# Aromatic and charged contacts between a nanobody and a Desulfovibrionaceae lipoprotein

The site on this Desulfovibrionaceae lipoprotein mixes aromatic side chains with acidic and basic ones. A binder must cover the rings without leaving nearby charges buried and unpaired. All structures here are models, and every reported effect on binding comes from computation, not experiment.

Target sequence: MSMRARAGLLVVLCLLMGACGYRWQGFDDPAVGSVIGDGSKTLKIDRVEQSSMFPWVPYYLRSLIRDEVNLRKLARWVDSGDADYTMTVRMPSFQIRSYASDAEDVTLLNAATVQLEIVIADGTTGDVVWRSGVVAYSENYENTRESVAIREVLAQAVYRVLDRMQQQDF

Starting nanobody: QVQLQESGGGLVQAGGSLRLSCAASGSTSSIFGMGWYRQAPGKEREFVAAIFTDGYTFYADSVKGRFTISRDNAKNTVYLQMNSLKPEDTAVYYCAVYDRSSLRYAYWGQGTQVTVSS

Folding the sequences together gives this model.
Amino acid sequence: MSMRARAGLLVVLCLLMGACGYRWQGFDDPAVGSVIGDGSKTLKIDRVEQSSMFPWVPYYLRSLIRDEVNLRKLARWVDSGDADYTMTVRMPSFQIRSYASDAEDVTLLNAATVQLEIVIADGTTGDVVWRSGVVAYSENYENTRESVAIREVLAQAVYRVLDRMQQQDF
Amino acid sequence: QVQLQESGGGLVQAGGSLRLSCAASGSTSSIFGMGWYRQAPGKEREFVAAIFTDGYTFYADSVKGRFTISRDNAKNTVYLQMNSLKPEDTAVYYCAVYDRSSLRYAYWGQGTQVTVSS
């Protein structure tokens, strides 16, 4: 078997395994695989875990994940009853720090930092079938933009964990 | 300290509408969002809708398309327009305020009863 035949097979395998990555999310192209298939499977958010510091955050994360999964066509949502897969959303940390002030001791900069992970389980057996691993994201912001900045930090973390769901490599 | 006053609850027939109001007073300068939660008898309190001071909104799936949250920044007042009401919307509705100065907790109102008869 020639060296060129093995190289050709590797190129074909990369193409078949989606080596190009999904860059066209939202297009009506043939489905690009994810850890939960081609978008035809059902998914339910089982739990959103987090601290009680920001009681609105679990609901914002739920809404954001639902919208993004719909946008990427990763699955069909189920709100009650059985689903092919369940998702647990973990947030090991979410912190806001002030760390720069002017001469009047007025805060100029804050940093919001999140750690986020999603866990996918089989909806029938409950066995974990995939984990994103922990993703960390941080953003500096001025006081006047706090709600936008917190939403953006959470959104970027969600995008990164969902990106991992669509890729087989790291 | 923030004080919250809900109003606008009542009895309504299925398919009807109600508009809830919540006014925030006191130390309101650090409020960055307001929202609604509800609790039916024998059930846990559940999220309904939220709005940030920049106008961003998000909803529980069970009310999306039927309920609309809005606010009047000048008065620190949030509204919940509830359309196409169903018997399962029957609950005590609580206003909540998201306040940067109280990073661990939101403030809650006393609640207003909404009853939807079939």

Numbering runs sequentially along each chain, not by an antibody scheme. Initially, binder F32, F52 and Y98 lie against target W56, while binder Y37, F47, Y56 and F58 cover target Y59 and Y60. Salt bridges include binder D54 with target R151 and binder R100 with target E146. Each trial mutates the baseline, the best design so far.

## CDR3 and CDR2 near target P55 and W56

Trial 1 introduces Y98->F in CDR3, with which the baseline is predicted to be outperformed as a binder. Both rings rest against target W56, so the contacts do not explain the gain. Removing the hydroxyl may suit a nonpolar neighbor. F98 joins the baseline.

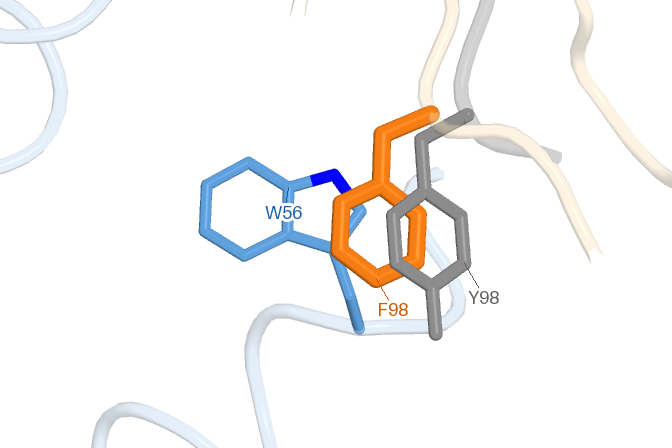
Y98->F beside target W56, with the old side chain in gray, the new one in orange and target residues in blue. The close-ups each come from a single predicted structure, whose polar contacts are dashed; a bond that most other predictions lack is treated as absent in the text.

In trial 2, Y105->F in CDR3 makes the nanobody a poorer predicted binder than the baseline. The tyrosine grazes target P55, whereas phenylalanine finds no lasting partner. New contacts from binder F32 to target F54 and binder R100 to target N110 do not compensate. Y105 stays.

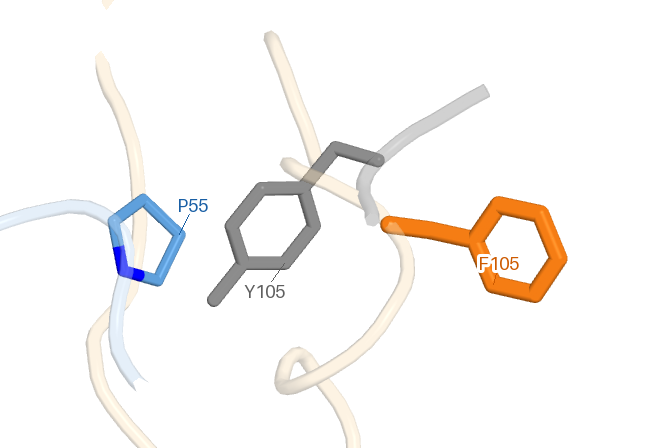
Y105->F near target P55.

Trial 3 tests F52->W in CDR2, and with it the binder's hold is expected to loosen sharply. F52 lies against target W56 and R151, but the variant cannot be placed reliably on the target. The larger indole may not fit this space, and the mutation is dropped.

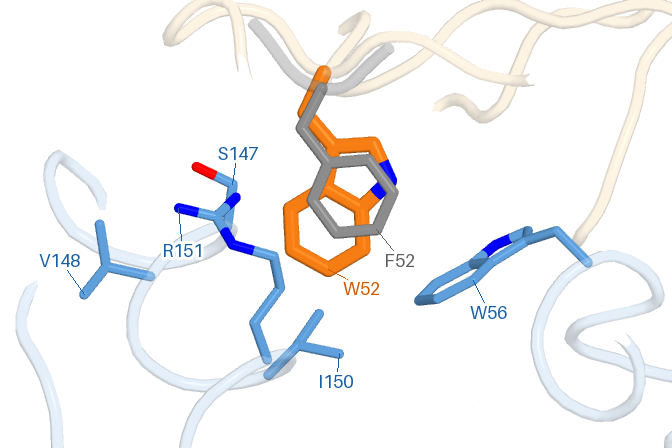
F52->W with target W56, S147, V148, I150 and R151.

Trial 4 combines F52->W with Y105->F, and the modelled complex binds far less tightly than the baseline. Again no dependable arrangement emerges, so the new contacts are unknown. Each mutation is unfavorable alone, and neither is kept.

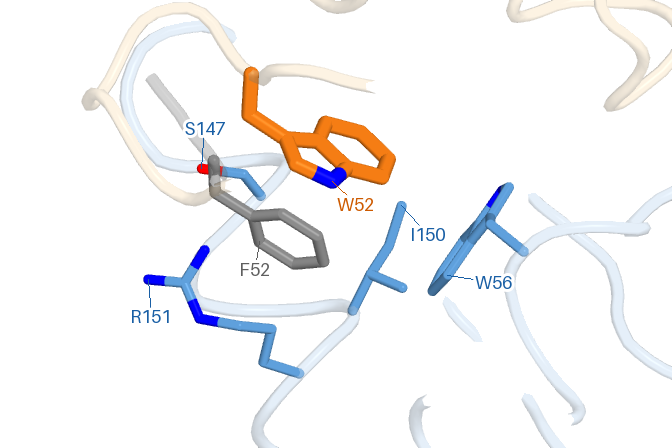
F52->W, from the double mutant, with target W56, S147, I150 and R151.

Trial 5 pairs T53->D in CDR2 with Y105->G, and the baseline is predicted to be surpassed. Where threonine only brushes target S147, aspartate forms a hydrogen bond, a natural pairing of carboxylate and hydroxyl. G105 lightly meets target M53, F54 and P55, and binder F32 gains contact with target F54. Glycine may let CDR3 settle differently, but the two contributions cannot be separated. Both mutations enter the baseline.

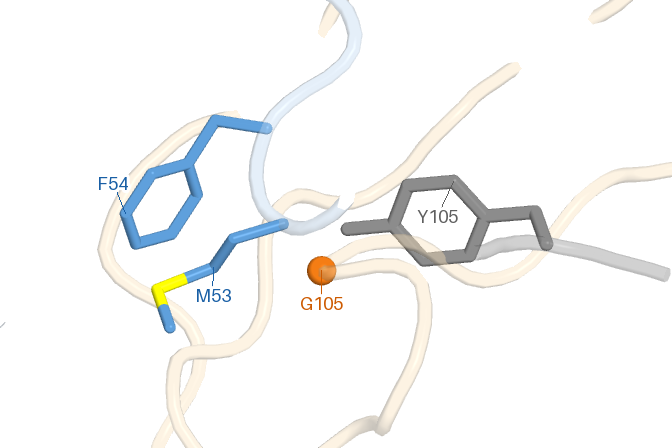
Y105->G near target M53 and F54, with the previous binder superimposed on the new pose.

## The face toward target Y59, Y60 and R151

In trial 6, F58->I in CDR2 yields a weaker computed binder than the baseline. F58 spans target W56, Y59 and Y60, while isoleucine reaches only Y60. Hydrophobicity alone seems insufficient where a flat ring can meet several aromatic neighbors. F58 is retained.

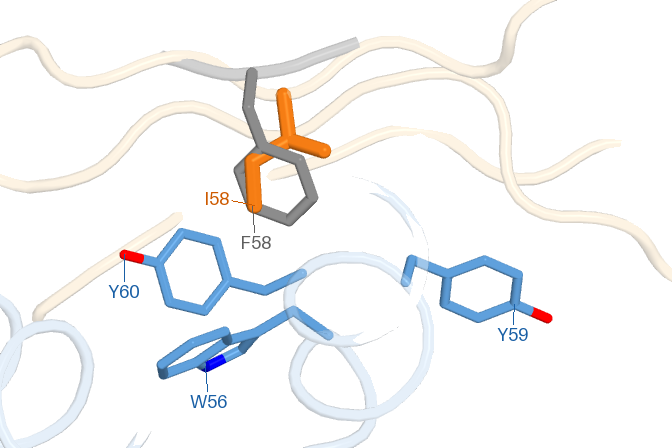
F58->I with target W56, Y59 and Y60.

Trial 7 makes the CDR2 mutations D54->Y and F58->W, which together are predicted to loosen the hold greatly. Binder D54 contacts target V148 and pairs with target R151. The variant docks differently: Y54 lies against target S63, R66 and D67, hydrogen bonding to D67, and W58 meets target P55 and Y59. Losing the salt bridge and enlarging the ring could each disfavor the original placement. Both are discarded.

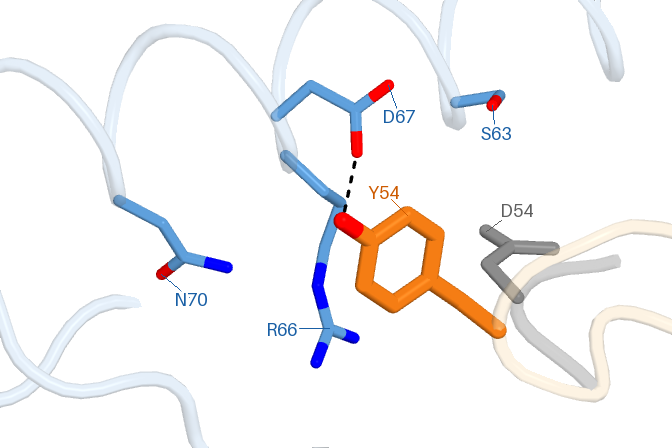
D54->Y with target S63, R66, D67 and N70, the previous binder overlaid on the new pose.

Trial 8 applies D54->G and F58->E, giving a complex expected to bind less tightly than the baseline. The binder again shifts to another orientation. G54 has no stable contact, and E58 trades the aromatic cluster for a hydrogen bond to target Q50, contact with target P58 and a salt bridge to target R62. These apparently cannot replace the original interactions, though neither mutation is isolated. The baseline stands.

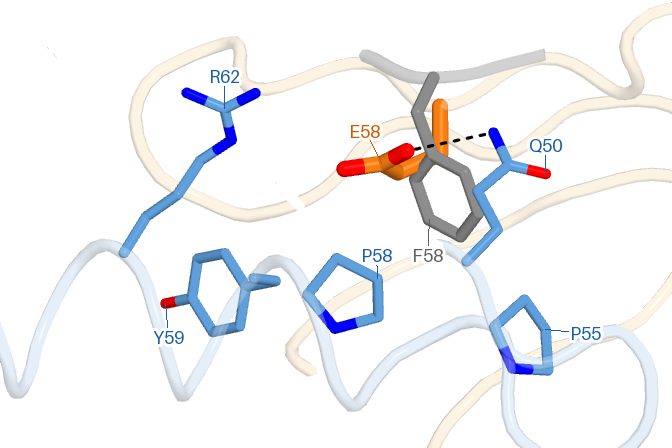
F58->E with target Q50, P55, P58, Y59 and R62, the previous binder overlaid on the new pose.

## Loops around target W56, N143, E146 and S147

If F52->S is made, as in trial 9, the baseline is predicted to remain much the better binder. F52 now touches target W56, S147 and R151, whereas the serine variant has no credible docking. A small polar side chain probably leaves that space unfilled, and it is not adopted.

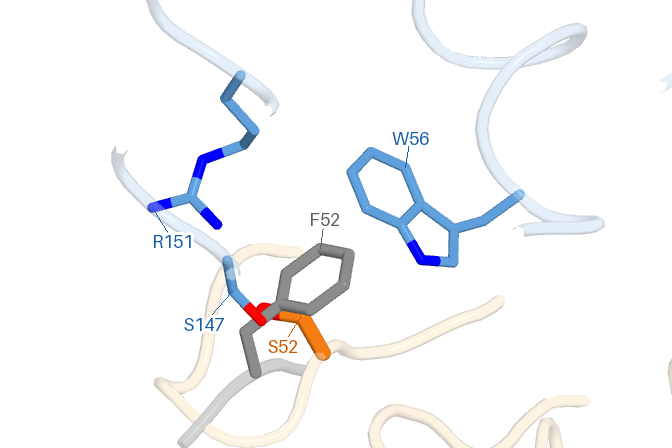
F52->S with target W56, S147 and R151.

In trial 10, D99->I and L103->K in CDR3 make the nanobody a better predicted binder than the baseline. Neither new side chain contacts the target consistently; nor does D99, and L103 only skims target S52 and M53. Binder R100 exchanges its salt bridge to target E146 for a hydrogen bond to the backbone of target N143, and binder F32 leaves target F54. The benefit may be indirect, through loop shape or a more positive charge near target E146, and cannot be assigned to one mutation. Both are carried forward.

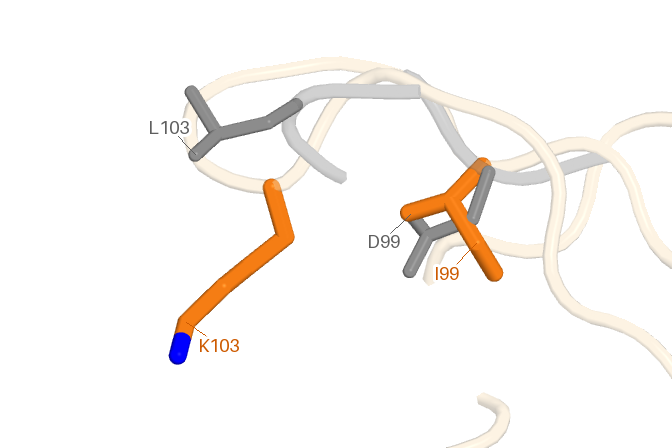
L103->K and D99->I, with the previous binder superimposed on the new pose and no target residue near enough to show.

With F32->L in CDR1, trial 11, the modelled hold stays about the same. Phenylalanine contacts target W56 and S147, while leucine lies against target E146. Binder Y37 loses its contacts with target P55 and W56, and binder F58 loses target W56. Meanwhile binder S101 gains target F54 and I96, and binder D61 settles against target R66. Gains and losses seem to cancel, and F32 remains.

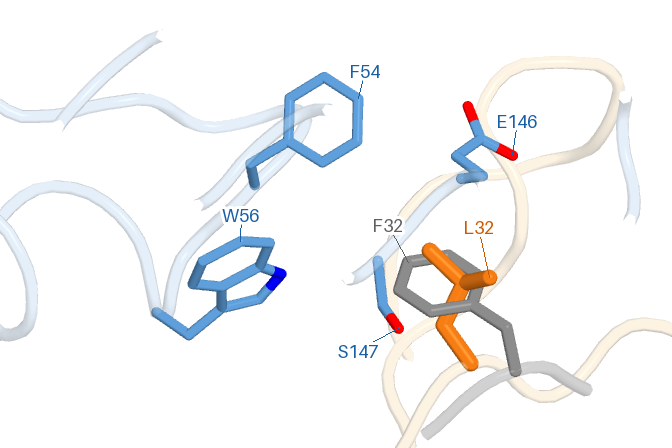
F32->L with target F54, W56, E146 and S147.

Trial 12 joins F52->W with G105->F, and the complex is predicted to bind far less tightly than the baseline. F52's contacts and G105's slight touch on target M53 give way to a placement too uncertain to interpret. Given trial 3, the tryptophan could suffice to explain this. Neither mutation is kept.

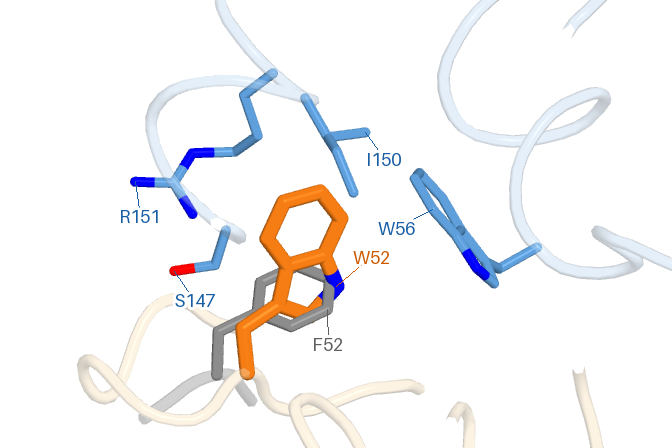
F52->W, in the variant also carrying G105->F, with target W56, S147, I150 and R151.

If F52->W goes ahead alone, as in trial 13, the updated baseline is expected to be the stronger binder by far. This time the indole keeps phenylalanine's partners, target W56, S147 and R151. However, binder Y37 loses target P55 and its hydrogen bond to the target W56 backbone, and binder D54 leaves target V148. Binder F32 gains target I150 and binder R100 regains its bridge to target E146, yet the extra bulk seems to disturb the surrounding fit. F52 stays.

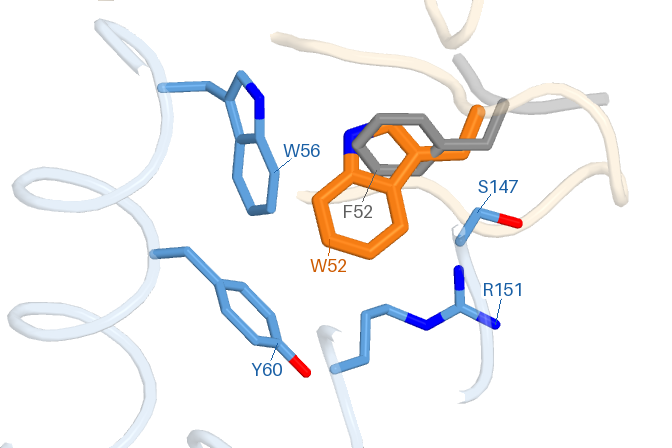
F52->W with target W56, Y60, S147 and R151.

In trial 14, F52->Y makes a much poorer predicted binder than the baseline. The binder shifts, and Y52 abandons target S147 and R151 to lie against target F54 and W56, hydrogen bonding to target W56 and the target M53 backbone. Binder Y37 loses its hydrogen bonds to the backbone of target P55 and W56, and binder D53 approaches the like charge of target E146. The original niche apparently cannot accommodate a hydroxyl, and the mutation is set aside.

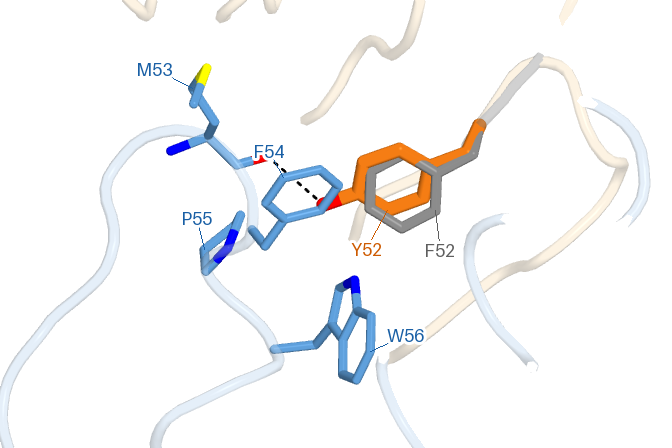
F52->Y with target M53, F54, P55 and W56, the previous binder overlaid on the new pose.

Trial 15 introduces R100->Y in CDR3, and the computed hold loosens greatly. Arginine lies along target N143 and hydrogen bonds to its backbone, whereas tyrosine rests against target E146. Binder F52 and D53 both lose target S147, and binder Y37 loses its bond to the target W56 backbone. A long, flexible hydrogen-bond donor may help seat the whole interface. R100 is retained.

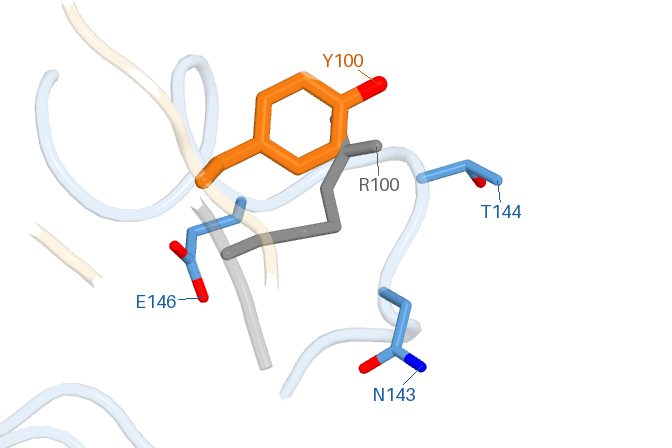
R100->Y with target N143, T144 and E146.

## The resulting interface

The best design is that of trial 10, carrying T53->D, Y98->F, D99->I, L103->K and Y105->G. It is predicted to bind far better than the starting nanobody, with a confidently modelled interface.

Final nanobody: QVQLQESGGGLVQAGGSLRLSCAASGSTSSIFGMGWYRQAPGKEREFVAAIFDDGYTFYADSVKGRFTISRDNAKNTVYLQMNSLKPEDTAVYYCAVFIRSSKRGAYWGQGTQVTVSS

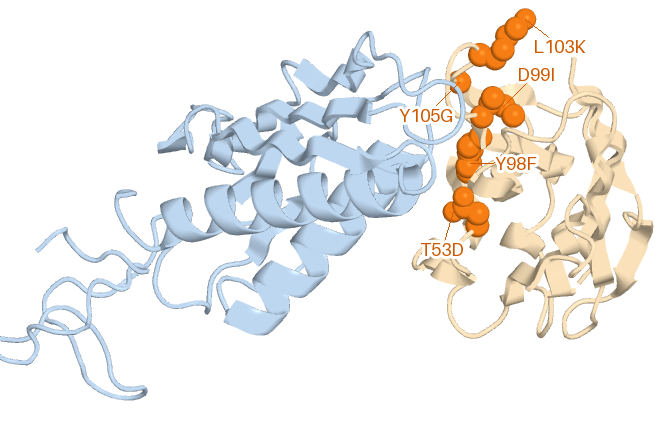
The final complex, with the target in pale blue, the binder in pale orange and side chains that differ from the start as orange spheres.

The predictions favor aromatic cover for target W56, Y59 and Y60. Phenylalanine is preferred at binder positions 52, 58 and 98, while position 32 tolerates leucine. Binder Y37 supports this core through hydrogen bonds to the backbone of target P55 and W56.

Around the core, the favored model pairs binder D54 with target R151, binder D61 with target R66, and binder R104 with target E146. Binder D53 hydrogen bonds to target S147, and binder R100 and S101 to target N143. D53, G105, I99 and K103 are supported only as the pairs tested.

The predictions argue against a larger, smaller or hydroxylated side chain at binder position 52, isoleucine at 58, tyrosine at 100, phenylalanine at 105, and replacing binder D54 and F58 together.